Side-chain changes in an antibody Fv against a DUF2185 protein

A histidine set in a loop between a valine and a run of acidic residues marked the site on the target, a DUF2185 domain-containing protein from Pseudomonadota. The neighboring strands mixed nonpolar side chains with more acids. Every structure and binding outcome described here was computed, and none was measured in an assay.

Target sequence: MFDDLRLGVYCCGHVFRRERAVLLVVRDGTDWQFLCGGVDHSDPDEPYHVCIAGLLDEDGTLAEVSDLAPDAEAERQRPGADWLRTLGCH

Starting Fv: VH: QLQLQESGPGLVKPSETLTLTCTVSGGSVSSSNFLWVWIRQPPGKGLEWIGHIKYTGSTSYNPSLKSRVTVSVDTSKNQFSLKLNSVAATDTALYYCARRLSYGIGMPFDIWGQGTLVTVSS VL: QSALTQPASVSGSPGQSITISCTGTSSNIGRYNYVSWYQQHPGKAPELMIYKVSIRPSGVSDRFSGSKSGNTASLTISGLQAEDEADYYCSSPVSRNSWVFGGGTKLTVL

Modelled complex:
């Protein structure tokens, strides 16, 4: 569970505009990135900085990766699917 | 649209340093969203990842080349560069610059330059 | 010697389906769901065909599909056409900041 719902996190434009679901969660150091997982990113204003509460309101299953370690990733094939986690490496 | 263009010498003598530059147009080398990448292809052979750089200067290199390679970025010229020291005939290749998204462990190289041939010969 | 093993060549007739394999290890293909495939026509730069094992970028024909099982990824091209004659490379991360390619496969359309 995310302890502070005001936690600032990053997302791609597709997630911000609610055009696509979050399929990839990345910890870059201590930062959180919630991403659609695609390669077609042309939005010059990315990344967007939002509160985690807004993302959780749209998809409560994001709380399942609240224990993701710094520099690690989690990915899934579709909303509601199990997360595949990759531990951080140097 | 974003484009990448390699430039540099076509011929380098053995033991010298190869320097190549990639010019980014239609986008910014300073974007935090992307890594800037060097990949090479010896004649008639496969692709080899050389290394990459973020706009911050953070780099990663192929372990087999790490002792000889330096990648750098010049934000004022919107360019990034490759230096390969002590070249030999086996460094003869078509050299590509490319980009990938900086997030995700394994996002692909989605945009490539057209490549520049470098021959190492005495 | 490449870190990922591909057959040197494959061939097929127009209209047939063919599959190109890419075999790695539990440290690369077996660990990550980030296999990518590139098509390279003679004299041209590689082009992205598949990423994240099975996803087609916009503009790539649905005749191209990808999959993986264990340490082996596969690219399948259905309805083979003359224009598919090219070299095909797979790739995978081996760590957060390191990449490898397969040795490449020449596809011939007979």
């Amino acid at each position: 569970m995310f302890d502070d719902l005001r936690l600032g996190v990053y997302c791609c434009g597709h997630v911000f505009r609610r055009e696509r679901a979050v399929l990839l969660v990345v910890r870059d150091g201590t930062d959180w990135q919630f991403l659609c997982g695609g390669v077609d990113h042309s939005d010059p204003d990315e990344p967007y900085h939002v509160c985690i509460a807004g993302l959780l309101d749209e998809d409560g299953t994001l709380a399942e990766v609240s224990d993701l370690a710094p520099d690690a990733e989690a990915e899934r094939q579709r909303p509601g699917a199990d997360w595949l986690r990759t531990l951080g490496c140097h | 649209q974003l484009q990448l263009q390699e430039s540099g010498p076509g011929l380098v003598k053995p033991s010298e340093t190869l320097t190549l530059t990639c010019t980014v147009s239609g986008g910014s080398v300073s974007s935090s969203n992307f890594l800037w990448v060097w990949i090479r292809q010896p004649p008639g052979k496969g692709l080899e990842w050389i290394g990459h750089i973020k706009y911050t200067g953070s780099t990663s290199y192929n372990p087999s080349l790490k002792s000889r390679v330096t990648v750098s970025v010049d934000t004022s010229k919107n360019q990034f560069s490759l230096k390969l020291n002590s070249v030999a005939a086996t460094d003869t290749a078509l050299y590509y610059c490319a980009r990938r998204l900086s997030y995700g462990i394994g996002m692909p190289f989605d945009i490539w330059g057209q490549g520049t041939l470098v021959t190492v010969s005495s | 010697q490449s870190a990922l093993t591909q057959p040197a060549s494959v061939s097929g007739s127009p209209g047939q389906s063919i599959t190109i394999s890419c075999t790695g290890t539990s440290s690369n293909i077996g660990r990550y769901n980030y296999v990518s495939w590139y098509q390279q026509h003679p004299g041209k730069a590689p082009e992205l065909m598949i990423y994240k094992v099975s996803i087609r970028p916009s503009g790539v024909s649905d005749r191209f599909s990808g999959s993986k099982s264990g340490n082996t990824a596969s690219l399948t091209i259905s309805g083979l056409q003359a224009e598919d004659e090219a070299d095909y490379y797979c790739s995978s991360p081996v760590s957060r900041n390191s990449w490898v390619f397969g040795g490449g496969t020449k596809l011939t359309v007979l």

Numbering is sequential along each chain. Binder residues are marked VH or VL, and unmarked residues belong to the target.

In the starting model, CDR-H3 spanned the site. VH L101, VH Y103 and VH P108 gathered around V39 and H41, while VH I105 lay against E73 and T86. VL Y34 hydrogen-bonded to E73, and VL Y51 rested on G38 and V39. Each variant was compared with the parent sequence, the best design at that point, and its changes were carried forward only if they improved the prediction.

Our model estimated that VH P108L + VL Y32N + VL Y51V left binding about the same. The CDR-H3 leucine lost proline's contact with V39, the small framework valine kept V39 but not G38, and the CDR-L1 asparagine met L87 instead of T86. The pose shifted, and new hydrogen bonds, including one from VH Y103 to E46, may have offset the losses. The parent sequence was kept.

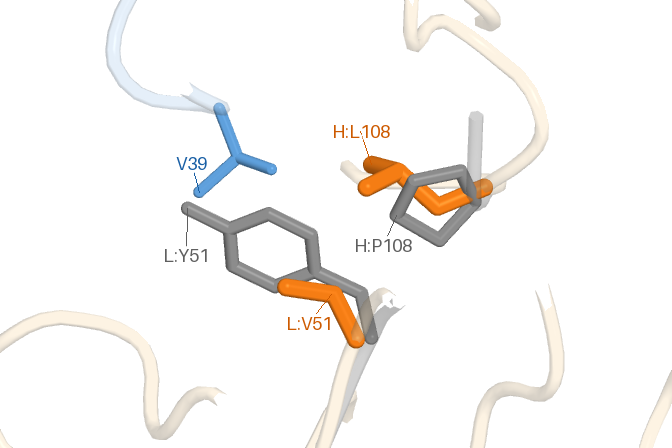
VL Y51V and VH P108L near V39, with the old binder laid onto the new pose, old side chains gray, new ones orange and target residues blue. Only one of the repeated predictions is pictured each time, with dashes for its possible hydrogen bonds; some don't hold up in repeat predictions, and the text doesn't count them.

The VH T56D + VH I105F variant was predicted to be better able to bind, and became the parent sequence. In CDR-H3, phenylalanine kept the backbone hydrogen bond to E73 but lay against D71 and A72 rather than E73 and T86. VL K52 also gained a salt bridge to E75. The broad ring seemed the likelier cause, since VH D56 in CDR-H2 made no lasting contact, but neither change was tested alone.

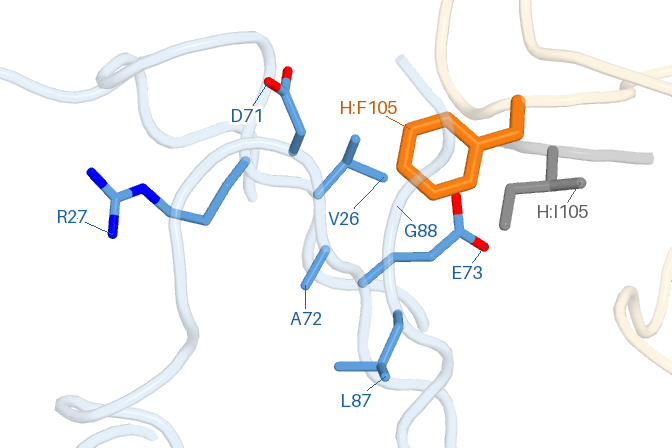
VH I105F beside V26, D71, A72 and E73.

Here VH F105P + VL S95N sharply lowered predicted binding. The Fv could not be placed reliably, so there were no new contacts to read. Proline lacks both an aromatic ring to cover D71 and A72 and a backbone NH to donate a hydrogen bond. The CDR-L3 serine had made no steady contact.

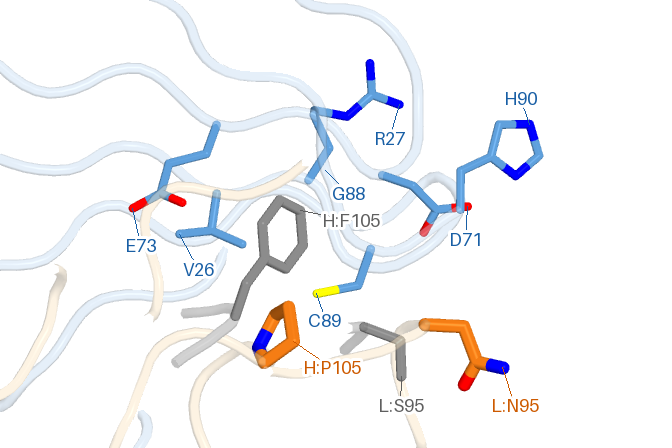
VH F105P and VL S95N with V26, D71, E73 and C89.

VH N33H + VH F105R strongly disfavored binding in the model, which found no dependable pose. The CDR-H1 asparagine had hydrogen-bonded to E46, and a bulkier histidine may not have matched its geometry. Arginine meanwhile put a flexible, charged chain where the ring had been. Either could have contributed.

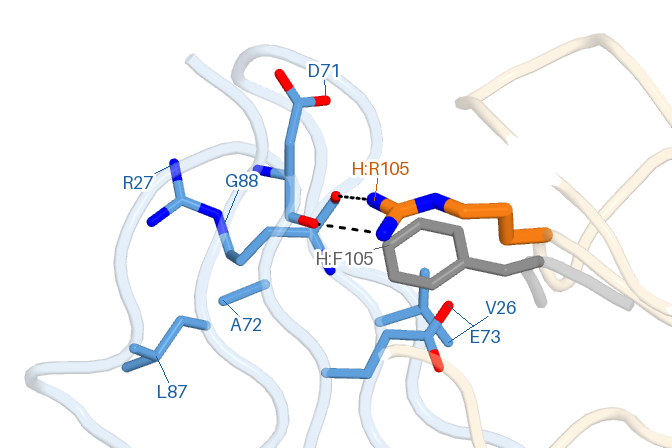
VH F105R near V26, D71, A72 and E73.

Our model estimated that VH N33H + VH Y103I + VH D110L greatly diminished binding. No credible complex emerged. VH Y103 had nestled among L35, H41 and P47 and, like VH N33, had hydrogen-bonded to E46, so that glutamate's partners were replaced together. VH D110 in CDR-H3 had only grazed V39.

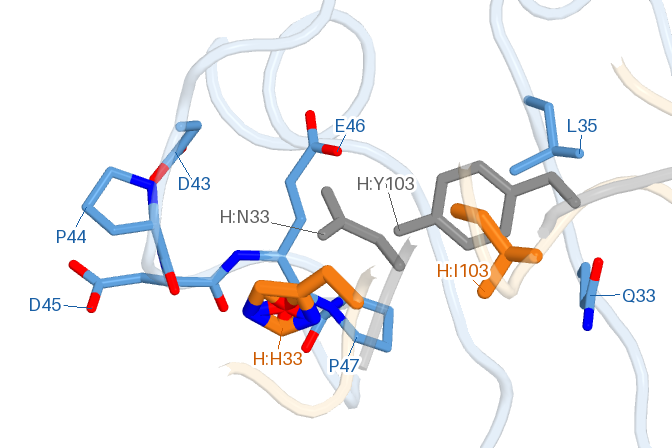
VH Y103I and VH N33H with L35, E46 and P47.

The VH G104E + VL K52H + VL R96Y variant was expected to be far less able to bind, and its placement was uncertain. VL K52 in CDR-L2 had formed a salt bridge with E75, and VL R96 in CDR-L3 had paired with D28 and D71. Removing those positive charges while adding a glutamate close to E73 plausibly made a poor match for an acidic surface.

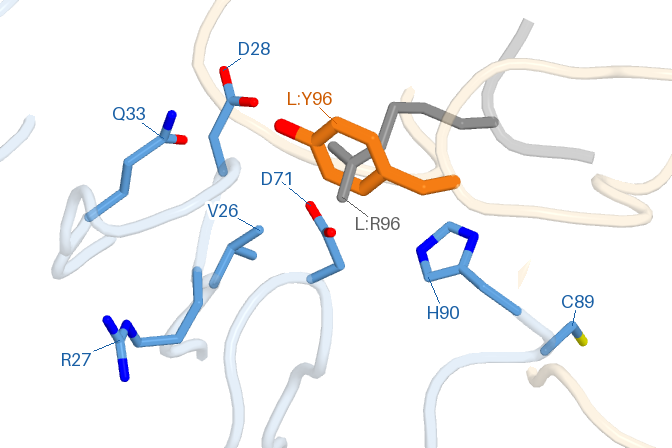
VL R96Y near D28 and D71.

Here VH F105R alone lowered predicted binding. Arginine formed salt bridges with D71 and E73 and hydrogen bonds to the backbone of R27 and D71, but the packing on A72 was gone, and VH Y103 came off H41. Charged groups must shed water to pair, so the new bonds may have been worth less than the fit of a nonpolar ring.

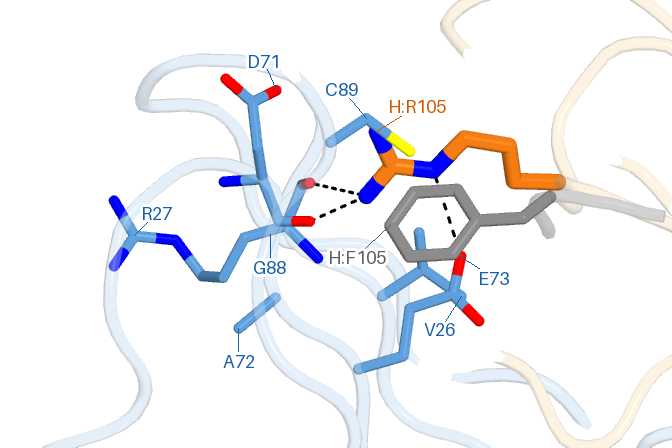
VH F105R among R27, D71, E73 and C89.

Within CDR-H3, VH L101H + VH F105P + VH M107G was computed to disfavor binding heavily, and gave no trustworthy pose. The replaced residues had touched H41, the D71 and A72 patch, and G37, respectively. A rigid proline and a flexible glycine may also have altered the shape of the loop.

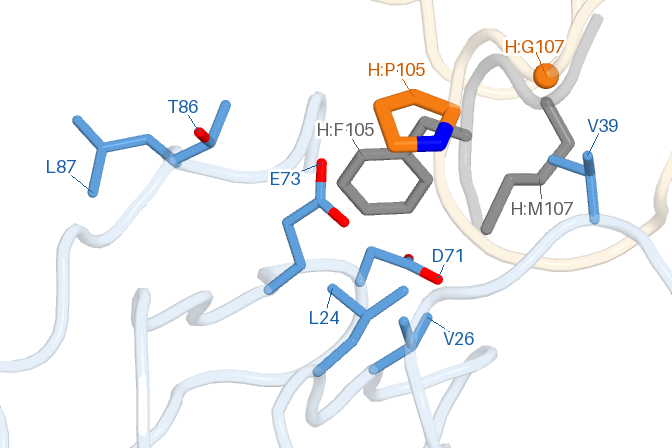
VH F105P and VH M107G with V26, V39, D71 and E73.

Our model estimated that VH L101H + VH F105P + VL Y32H weakened binding severely. VH H101 lay against V39 and H41 and hydrogen-bonded to the V39 backbone. However, proline gave up D71 and A72 and only brushed E73, while VL H32 had little hold on C89. Every variant with this proline fared badly, which cast suspicion on it without isolating it.

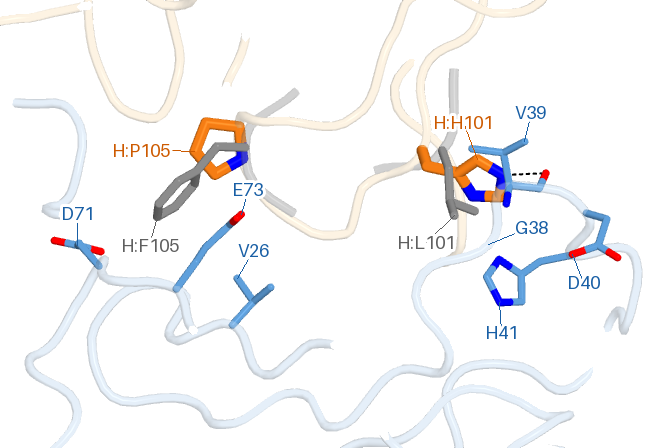
VH L101H and VH F105P near V39, H41, D71 and E73.

The VH L101F variant was predicted to leave the Fv less able to bind. Phenylalanine touched H41 as leucine had, but nearby VH Y103 lost its packing on H41 and its hydrogen bond to E46. The larger side chain probably crowded the tyrosine, preserving its own contact at a neighbor's expense.

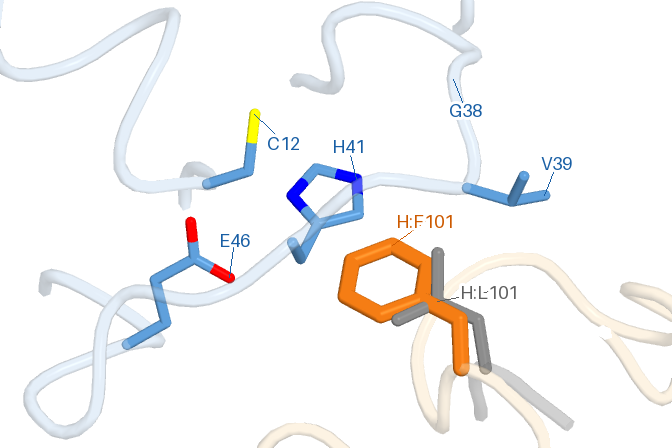
VH L101F beside V39, H41 and E46.

Here VH S32G raised predicted binding and joined the parent sequence. Serine and glycine alike only skimmed E46 and P47 from CDR-H1, so local contacts did not explain the gain. Elsewhere, VL K52 added a salt bridge to E73 and VL Y51 bonded to the G37 backbone, while VH M107 left G37. Glycine's flexibility may have let the Fv settle differently.

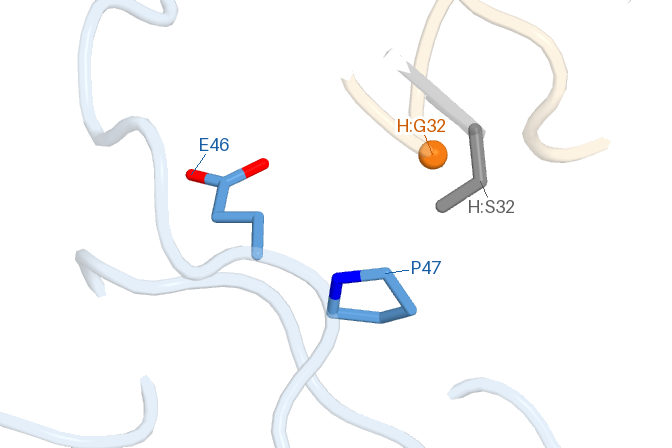
VH S32G next to E46 and P47.

VH F34W + VL I55R + VL W99H favored binding in the model, and all three were carried forward. The larger tryptophan in CDR-H1 pressed against H41, which phenylalanine had hardly reached. In CDR-L2, arginine turned a position with no steady contact into a salt bridge with E75. VL position 99 stayed off the target, and VL Y51 lost its bond to G37. Both new contacts made chemical sense, but their shares could not be separated.

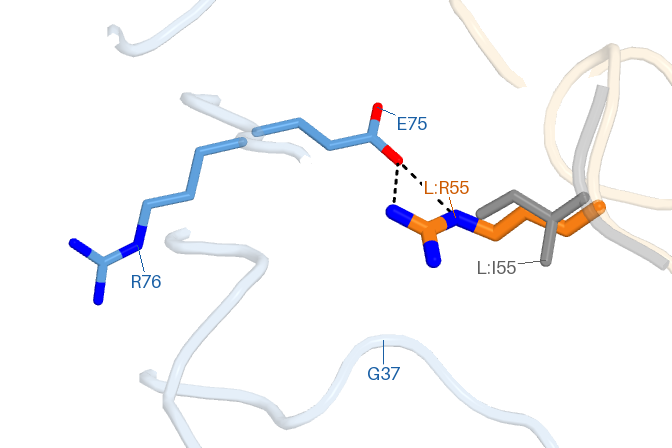
VL I55R with G37, E75 and R76.

Our model estimated that VL N33T + VL Y51T diminished binding considerably. The CDR-L1 threonine gained a hydrogen bond to E73 and contact with T86, whereas the framework threonine scarcely reached V39, where tyrosine had rested. VH N33 also lost its bond to E46. The added polar contact apparently could not repay these losses, although the earlier neutral variant containing VL Y51V argued against blaming the missing ring alone.

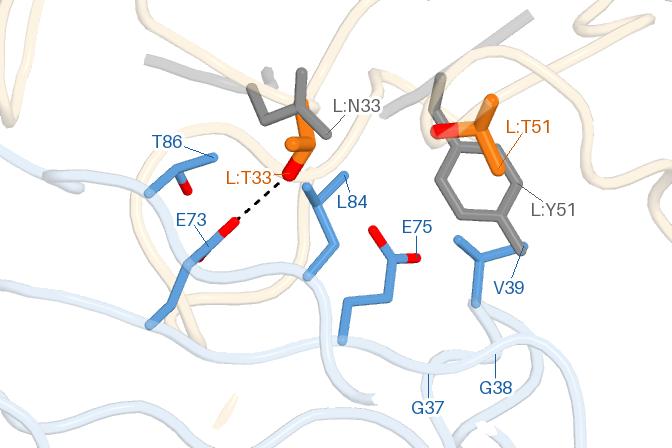
VL N33T and VL Y51T near V39, E73 and T86.

The VH L101K + VL Y32P + VL Y34H variant was expected to bind much less well, and no reliable pose was found. Lysine brought a charge to the spot where leucine had covered V39 and H41, and the shorter histidine may have missed tyrosine's hydrogen bond to E73. VL Y32 no longer had a steady contact, but proline could have distorted CDR-L1.

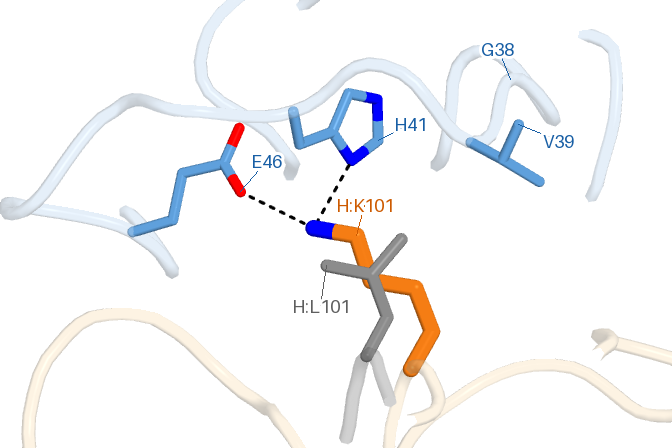
VH L101K beside V39, H41 and E46.

Here VH W34Q + VH F105R + VL N33Y reduced modelled binding. Glutamine lost tryptophan's contact with H41, and arginine paired with E73 but gave up the packing on V26, D28 and A72. The new tyrosine reached L84, and VH K54 found a salt bridge to D28. As with VH F105R alone, extra charge pairs seemed a poor trade for aromatic packing.

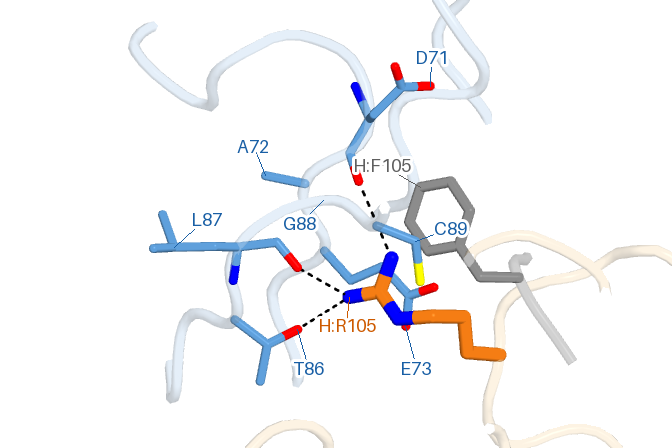
VH F105R with D71, A72, E73 and G88.

VH D56G + VL R55Y + VL S98T was predicted to disfavor binding strongly. Tyrosine reduced the salt bridge with E75 to a hydrogen bond, and VH N33 lost its bond to E46. The other two positions had no steady contact before or after. The lost charge was the most direct explanation, though effects on loop shape remained possible.

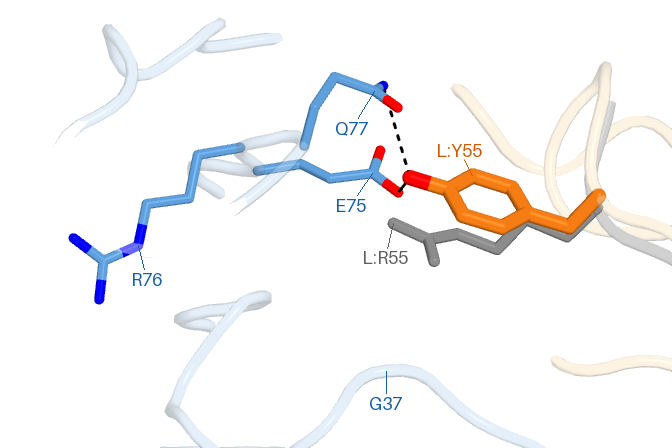
VL R55Y near G37, E75 and R76.

Our model estimated that VH W34A + VH Y103I + VL Y32L diminished binding. Alanine fell short of H41. Isoleucine retained L35, H41 and P47 but lost C12 and, having no hydroxyl, the bond to E46. New contacts from VL L32 to C89 and from CDR-H1 to D43 and P44 apparently did not compensate.

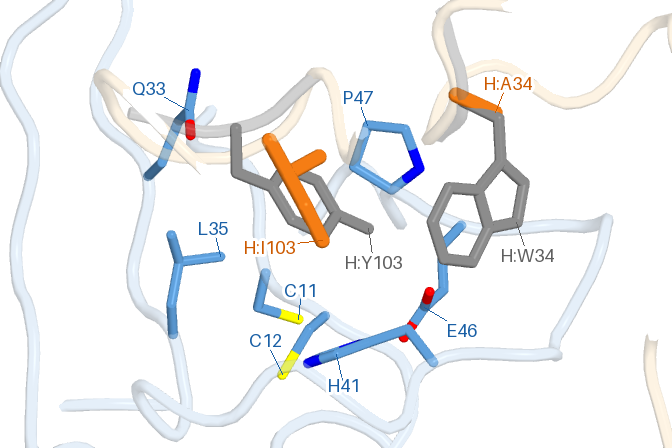
VH Y103I and VH W34A among C12, L35, H41, E46 and P47.

The best design overall carried VH S32G + VH F34W + VH T56D + VH I105F + VL I55R + VL W99H. It was predicted to bind far better than the starting Fv, with a confidently modelled interface.

Final Fv: VH: QLQLQESGPGLVKPSETLTLTCTVSGGSVSSGNWLWVWIRQPPGKGLEWIGHIKYDGSTSYNPSLKSRVTVSVDTSKNQFSLKLNSVAATDTALYYCARRLSYGFGMPFDIWGQGTLVTVSS VL: QSALTQPASVSGSPGQSITISCTGTSSNIGRYNYVSWYQQHPGKAPELMIYKVSRRPSGVSDRFSGSKSGNTASLTISGLQAEDEADYYCSSPVSRNSHVFGGGTKLTVL

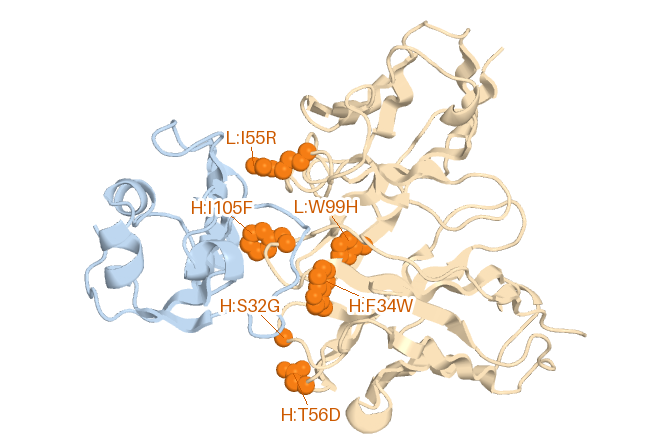
The whole final complex, with the target pale blue, the binder pale orange and side chains that differ from the start as orange spheres.

The predictions favored a binder that surrounded V39 and H41 with uncharged side chains of the right size: tryptophan at VH 34, leucine at VH 101, and tyrosine at VH 103, which joined VH N33 in bonding to E46. VH P108 and VL Y51 added cover on V39. On the strands, they favored a small VH G104 with its backbone bonded to Q33, phenylalanine at VH 105 against V26, D28, D71 and A72, and a hydrogen-bonding tyrosine at VL 34. The acids were best met by positive charges from the light chain, with VL K52 facing E73 and E75, VL R55 facing E75, and VL R96 facing D28 and D71. Glycine was preferred to serine at VH 32.

The clearest changes to avoid were arginine at VH 105 and phenylalanine at VH 101, each of which lowered predicted binding alone. On the weaker evidence of combined changes, the predictions also discouraged proline at VH 105, removing the rings at VH 34 and VH 103, and giving up the VL salt bridges.